Antibody edits against a MarR family regulator

The target is a MarR family transcriptional regulator from Actinomycetes: MAEKHRVRLARVYTEPESGEGQRVLADRLWPRGLKKTDPRVGQWLPAVAPSTELRHWYDHKPERFDEFAARYTHELQSGEEAAALDELRSLVSAGPVTLVTATRDVELSHLTVLAKLLG

Starting antibody Fv, with heavy (HC) and light (LC) chains each numbered sequentially: VH: QVQLVQSGAEVKKPGSSVKVSCKASGGTFSNAPISWVRQAPGQGLEYLGEVTPLYGGTNYNKKFKGRVTITADKSTSTAYMELSSLRSEDTAVYYCARDEEYSDDYPRPFAYWGQGTMVTVSS VL: DVVMTQSPLSLPVTLGQPASISCRSSQSLFEEQAIYTFNWFQQRPGQSPRRLIYKASTRSSGVPDRFSGSGSGTDFTLKISRVEAEDVGVYYCMQPFGGEPTFGQGTKLEIK

Structure prediction before any mutation:
Amino acid sequence: MAEKHRVRLARVYTEPESGEGQRVLADRLWPRGLKKTDPRVGQWLPAVAPSTELRHWYDHKPERFDEFAARYTHELQSGEEAAALDELRSLVSAGPVTLVTATRDVELSHLTVLAKLLG
Amino acid sequence: QVQLVQSGAEVKKPGSSVKVSCKASGGTFSNAPISWVRQAPGQGLEYLGEVTPLYGGTNYNKKFKGRVTITADKSTSTAYMELSSLRSEDTAVYYCARDEEYSDDYPRPFAYWGQGTMVTVSS
Amino acid sequence: DVVMTQSPLSLPVTLGQPASISCRSSQSLFEEQAIYTFNWFQQRPGQSPRRLIYKASTRSSGVPDRFSGSGSGTDFTLKISRVEAEDVGVYYCMQPFGGEPTFGQGTKLEIK
Repeated sequence: MAEKHRVRLARVYTEPESGEGQRVLADRLWPRGLKKTDPRVGQWLPAVAPSTELRHWYDHKPERFDEFAARYTHELQSGEEAAALDELRSLVSAGPVTLVTATRDVELSHLTVLAKLLG
Repeated sequence: QVQLVQSGAEVKKPGSSVKVSCKASGGTFSNAPISWVRQAPGQGLEYLGEVTPLYGGTNYNKKFKGRVTITADKSTSTAYMELSSLRSEDTAVYYCARDEEYSDDYPRPFAYWGQGTMVTVSS
Repeated sequence: DVVMTQSPLSLPVTLGQPASISCRSSQSLFEEQAIYTFNWFQQRPGQSPRRLIYKASTRSSGVPDRFSGSGSGTDFTLKISRVEAEDVGVYYCMQPFGGEPTFGQGTKLEIK
């Protein structure tokens, strides 16, 4: 049986839409301007986010995205990031998931790397 | 280039209300918080609250006990701060400020500031 | 309530000499949240504030490299390697707690 659960990407500030399923905030830092009780966050999974060093180096520079994606994929193979990725895989197997981030340009964010690994 | 232009100075009587506008130009208005910060003469900076225009979410400094209402109008790219039940100690310069939006997941608050609006409350 | 305490509150400096401003918060934030939400602002006389430093140590665009920021935990520092006349003004630290930005009381830098 081929099971295909959609993984959607959005900014955390967007209103939830029908069919989004479980929202998961995949950022290491809590979003600016959202209270802890804000329903747009859903589940906060900071351990799946890229390391501080990698995020700082990347700085969302488009020319660095391919190297960022390779290094982030490597980080996700061990430690707390791997365990968090496994938790995320369990959520995706249970139903639709929307990954959310505070990052303005979602297409240049770590969410696109996660979506590829989950798909 | 992001610019924030505020409405002009106001003189108000105690017990009245004031509504200050902040028109944003350049960049994307709706995705980043717009905050209000005031400064009484000779004093420091005091946060009042914020709105994220696209989503309407607000946050307020509880010190003001609901006297502050912050709104945004996406069609005119304008945020508003209304302070009610004015007292003489509300005499201050009121600034709007906006976060930098093009970034990673790091908060980059108050990257852009308006010119300030003097509100004088006198009997 | 959280308090951000700056030291000194008044800082007379001879032109060309270094200056240092400390900011201490009464409440800690977890791990890297403290560093990456820490900011410094400058307000020159008669002007609006402008952001100098964000993420504790990253200079905003147009800020001269004589300004530097550092720190972790509850303790952060702004340094000016060589003070110039245009540096006169009031400097504020800021960090959000529970989503609410909290400013220090300000440090007035003057040329003596």

Every structure and binding change described here is a computer prediction, not an experimental observation.

1. What does HC R108K do to the starting design, the first baseline? Predicted binding is about the same, so the baseline stays. Neither positive side chain holds a steady target contact from this CDR-H3 position. Elsewhere, LC Y36 gains a hydrogen bond to target H56 while HC Y106 loses its hold on target R55, changes that may offset each other.

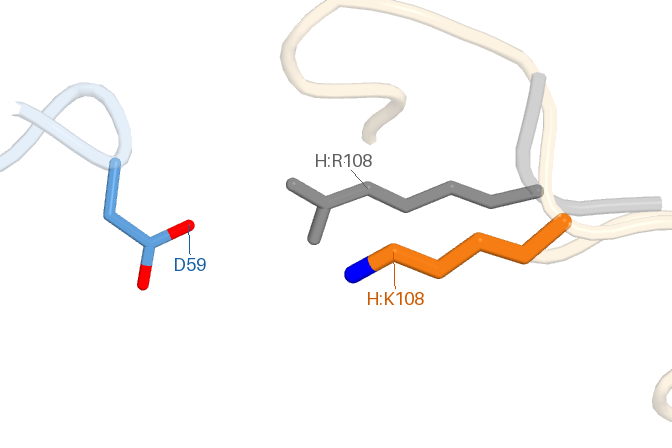
HC R108K near target D59, with the old side chain gray, the new one orange and the target blue. Dashes in these pictures mark polar contacts in a single prediction; the description keeps to bonds found in a majority of the models.

2. How does HC N59R + HC D104Y fare? This candidate is a poorer predicted binder. In the baseline, HC N59 in CDR-H2 grazes target K35, and HC D104 in CDR-H3 lies near the like-charged target D59. The candidate cannot be placed reliably on the target. Arginine near lysine, or tyrosine's bulk, may outweigh any relief from removing the acid.

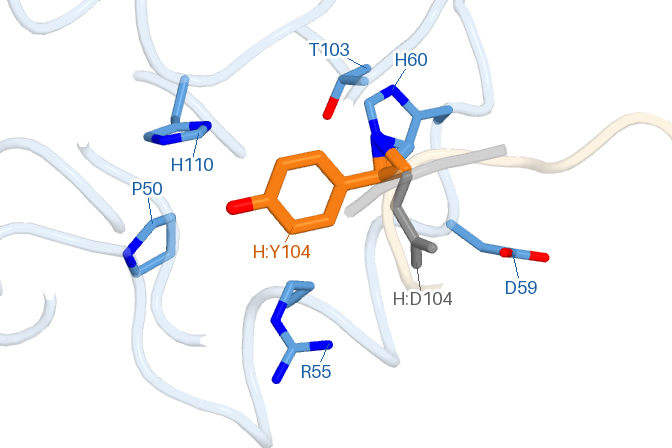
HC D104Y with target R55, D59, H60 and T103.

3. What happens with HC D99P? It comes out behind in the prediction. This CDR-H3 aspartate rests against target R32 and forms a salt bridge with it. The candidate's binding geometry is uncertain, but proline cannot supply the charge and may also distort the loop.

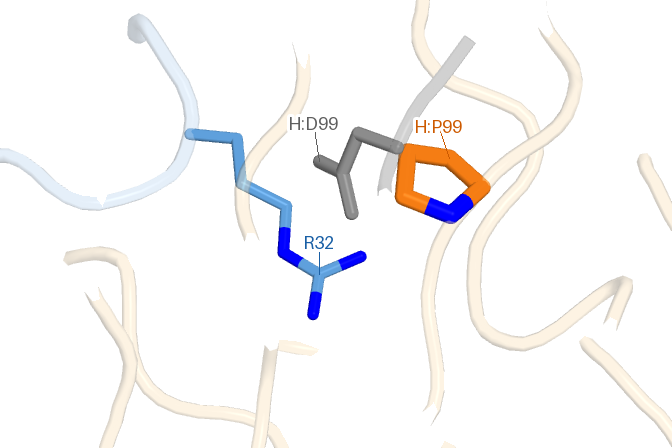
HC D99P beside target R32.

4. Does HC Y102S change the prediction? Hardly, and the edit is not kept. Tyrosine and serine both only brush target R104, suggesting that this CDR-H3 ring contributes little. HC D104 is no longer close to target D59, with no evident benefit.

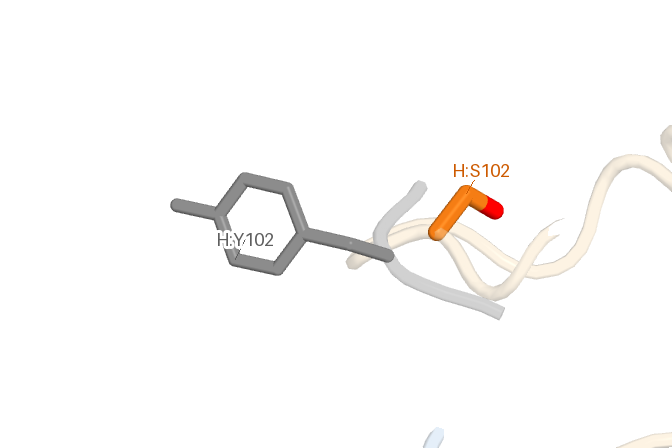
HC Y102S, with no target residue near enough to draw.

5. Where does HC G57V land? It is more likely to bind, by the model, and becomes the baseline. The CDR-H2 glycine has no stable contact, whereas valine lightly touches target Y13, G33, L34 and R40. A small branched side chain may fill spare space or stiffen the loop.

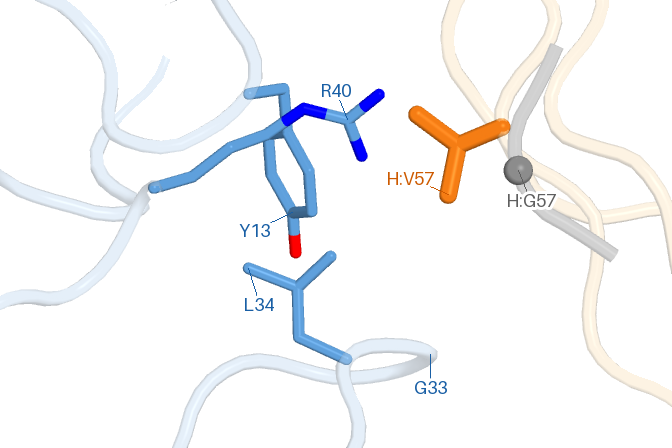
HC G57V among target Y13, G33, L34 and R40.

6. What comes of HC P109E + LC Q33L? The pair falls far behind in the prediction. HC P109 in CDR-H3 skims target R32, and LC Q33 in CDR-L1 lies against target L29. The new residues cannot be located with confidence. Losing proline's rigidity or glutamine's polar tip could be responsible, but the effects cannot be separated.

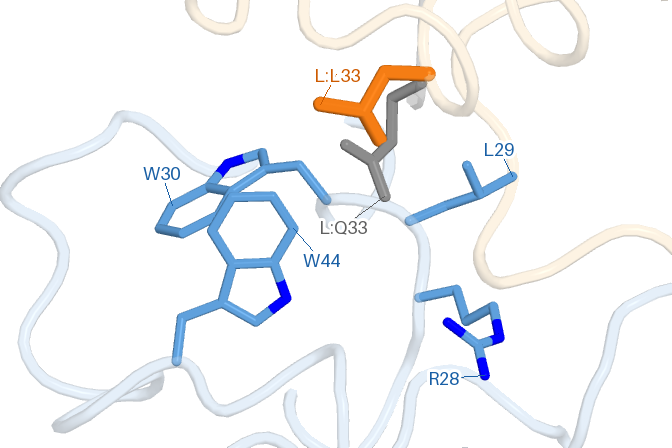
LC Q33L, overlaid on the baseline's pose, with target R28, L29, W30 and W44.

7. How does HC Y55F compare? It is less likely to bind, by the model. The CDR-H2 tyrosine sits against target R11, Y13 and T14, while phenylalanine yields no dependable arrangement. Only the hydroxyl is removed, so a polar group may matter beside these polar target residues.

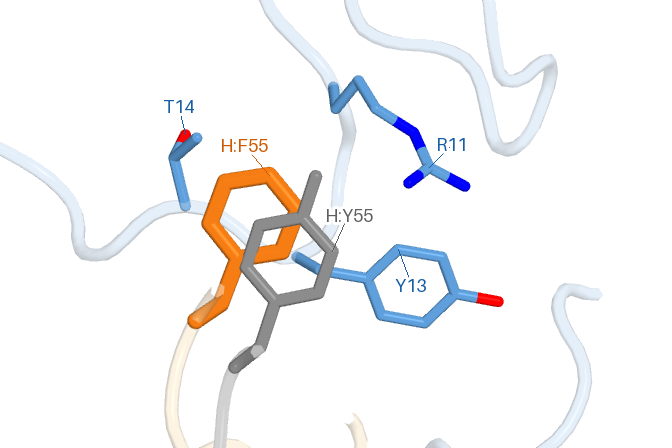
HC Y55F with target R11, Y13 and T14.

8. What is the effect of HC E50R? The candidate is a far poorer predicted binder. The CDR-H2 glutamate forms a salt bridge with target R32, and with arginine the model finds no convincing fit. The edit probably turns attraction into repulsion. Together with HC D99P, it suggests that target R32 needs both acidic partners.

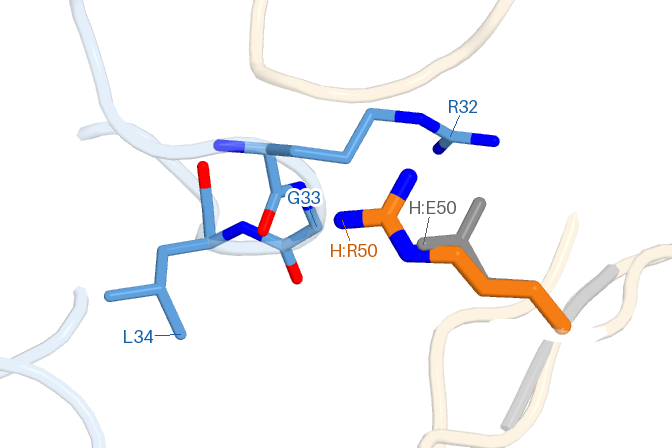
HC E50R, overlaid on the baseline's pose, with target R32, G33 and L34.

9. What about HC S103Q + LC G98F? This pair comes out ahead in the prediction, and both edits join the baseline. In CDR-H3, glutamine keeps serine's packing against target H60 and its backbone hydrogen bond with target R104. In CDR-L3, glycine only grazes target L34, K35 and K36, whereas phenylalanine settles against target W30 and K36. HC V57 also gains packing against target R40. The added aromatic surface is a plausible cause, though neither edit is tested alone.

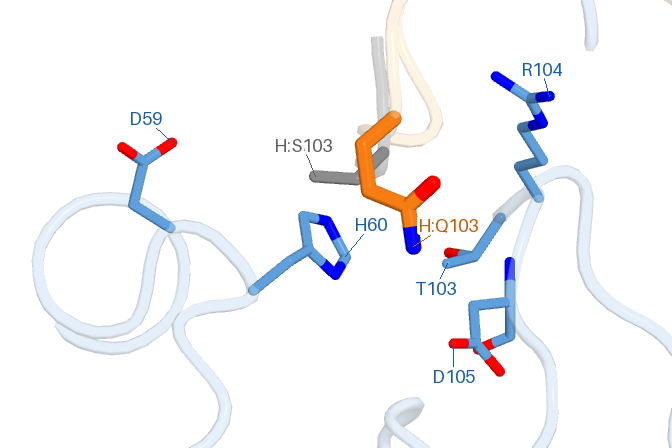
HC S103Q with target D59, H60, T103 and R104.

10. Does LC E100D make a difference? Yes, it is much less likely to bind, by the model. This CDR-L3 glutamate makes only glancing contact with target K35, and the aspartate candidate has no trustworthy placement. The charge is unchanged, so reach may matter, but such a light contact does not explain so large a drop.

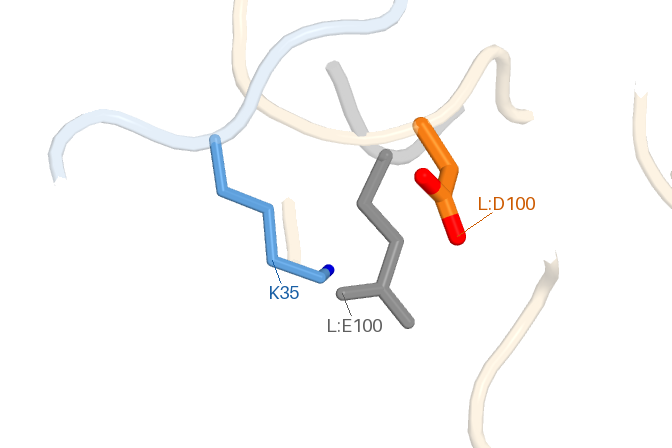
LC E100D near target K35.

11. How does LC P101I turn out? It is a far better predicted binder and becomes the baseline. The CDR-L3 proline has no lasting target contact, and isoleucine just reaches target R32. Meanwhile HC V57 and HC N59 lose packing against target R40 and K35, respectively. These contacts do not account for the gain; replacing proline may let the loop take a more suitable shape.

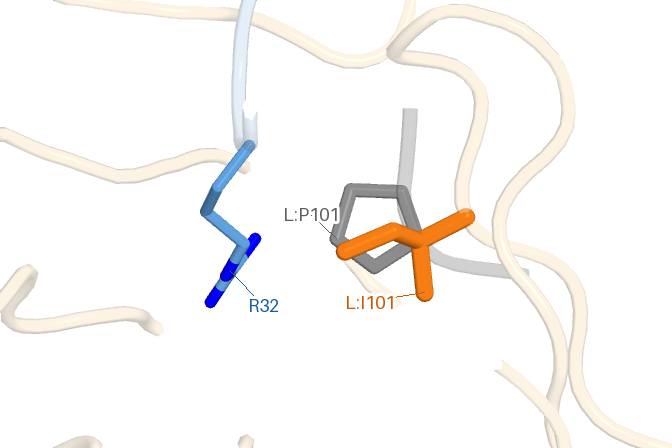
LC P101I near target R32.

12. What does LC F30L bring? Predicted binding stays about level, and the baseline stands. Both CDR-L1 side chains nestle against target W44, so a nonaromatic hydrophobic group seems sufficient. LC Q33 loses its packing against target L29 at no apparent cost.

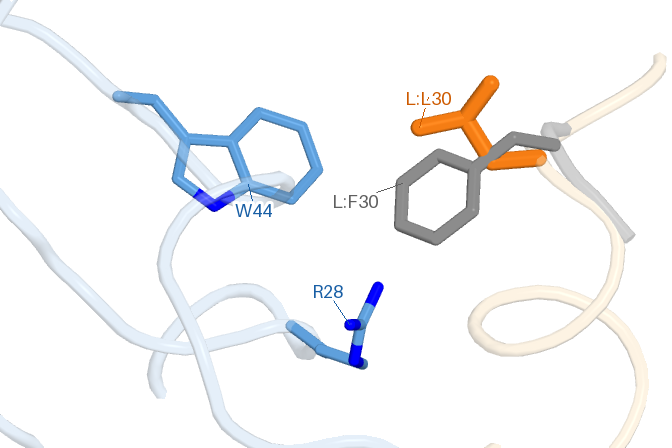
LC F30L with target R28 and W44.

13. Where does HC Y106R + LC E100R rank? It comes out far behind in the prediction. HC Y106 in CDR-H3 lies against target L29, R55 and H56, hydrogen bonding to the last two. Arginine there forms a salt bridge with target D59 but brings positive charge close to target R55. LC E100 has a salt bridge to target K35 in this baseline, while its replacement finds no steady partner. HC S35 also loses its hydrogen bond to target R32, and HC N59 loses contact with target G33 and K35. Charge mismatch at either edited site could contribute.

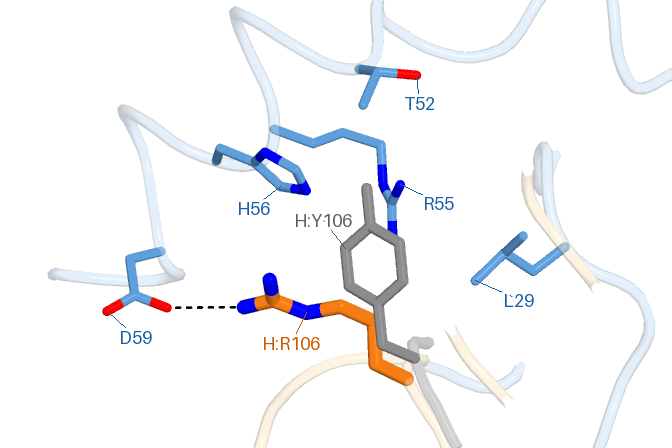
HC Y106R among target L29, T52, R55, H56 and D59.

14. Does LC F98Y shift the result? The prediction is essentially a tie, so phenylalanine stays. Tyrosine keeps the packing against target W30 and K36 but not W44. HC Y106 and LC Q33 also lose packing against target R55 and L29, respectively. Either ring appears to suit this patch.

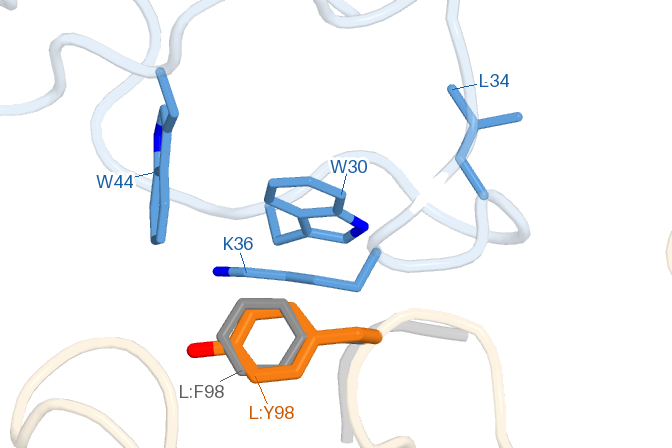
LC F98Y with target W30, L34, K36 and W44.

15. What follows from HC Y55E + HC Q103Y? The candidate is about as likely to bind, by the model, and is not carried forward. HC E55 trades tyrosine's packing against target R11 for a salt bridge and still meets target Y13. HC Y103 keeps contact with target H60 and a hydrogen bond to target R104, with packing against that arginine replacing the backbone bond. HC E50 gains packing against target R32. Glutamate may supply the polarity that HC F55 lacks, although the two edits could be offsetting each other.

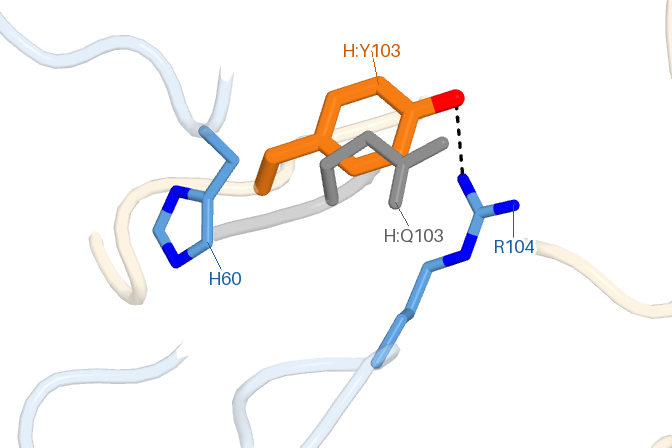
HC Q103Y with target H60 and R104.

16. How does HC Y106S perform? It is roughly even in the prediction, leaving the baseline unchanged. Serine only brushes target L29 and R55, giving up tyrosine's packing and its hydrogen bonds to target R55 and H56. LC E32 picks up packing against target L29 and T52 as LC Q33 and LC Y36 lose it, which may compensate. Despite its many contacts, the ring appears dispensable.

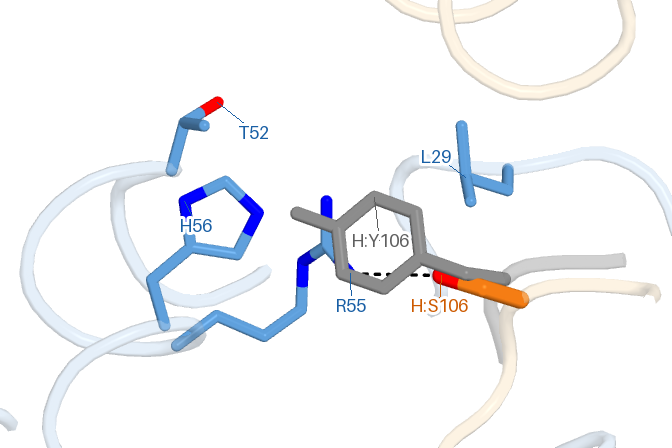
HC Y106S with target L29, T52, R55 and H56.

The best design of the series carries HC G57V + HC S103Q + LC G98F + LC P101I and is a far better predicted binder than the start, with a confidently modelled interface: VH: QVQLVQSGAEVKKPGSSVKVSCKASGGTFSNAPISWVRQAPGQGLEYLGEVTPLYGVTNYNKKFKGRVTITADKSTSTAYMELSSLRSEDTAVYYCARDEEYQDDYPRPFAYWGQGTMVTVSS VL: DVVMTQSPLSLPVTLGQPASISCRSSQSLFEEQAIYTFNWFQQRPGQSPRRLIYKASTRSSGVPDRFSGSGSGTDFTLKISRVEAEDVGVYYCMQPFFGEITFGQGTKLEIK

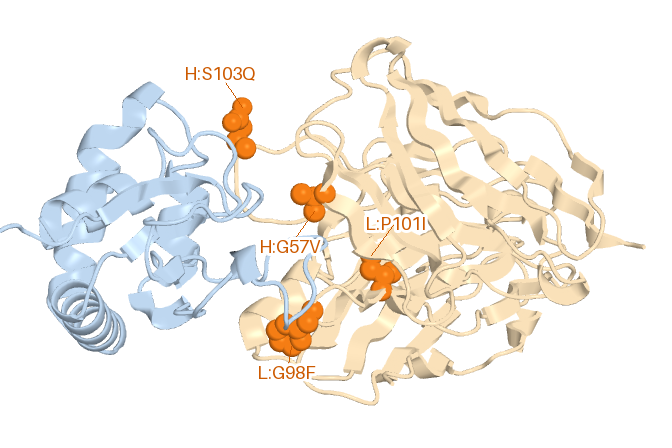
The final complex, with the target pale blue, the binder pale orange and side chains that differ from the start as orange spheres.

The predictions favor a binder that meets this target's positive residues with acids: HC E50 and HC D99 at target R32, and glutamate rather than aspartate at LC 100, facing target K35. Salt bridges from LC E32, HC D105 and HC E101 to target R28, R55 and R104 fit the pattern, though no candidate tests them.

Around these charges, the model favors valine over glycine at HC 57 and isoleucine over proline at LC 101. Target W30 and W44 are met by an aromatic ring at LC 98, introduced together with HC Q103, and a hydrophobic side chain at LC 30. HC 55 seems to need a polar tip, while HC 102 and HC 106 each tolerate serine. The predictions argue against removing or reversing the acids at target R32, shortening LC E100 and, less certainly, adding arginine near target K35 or R55.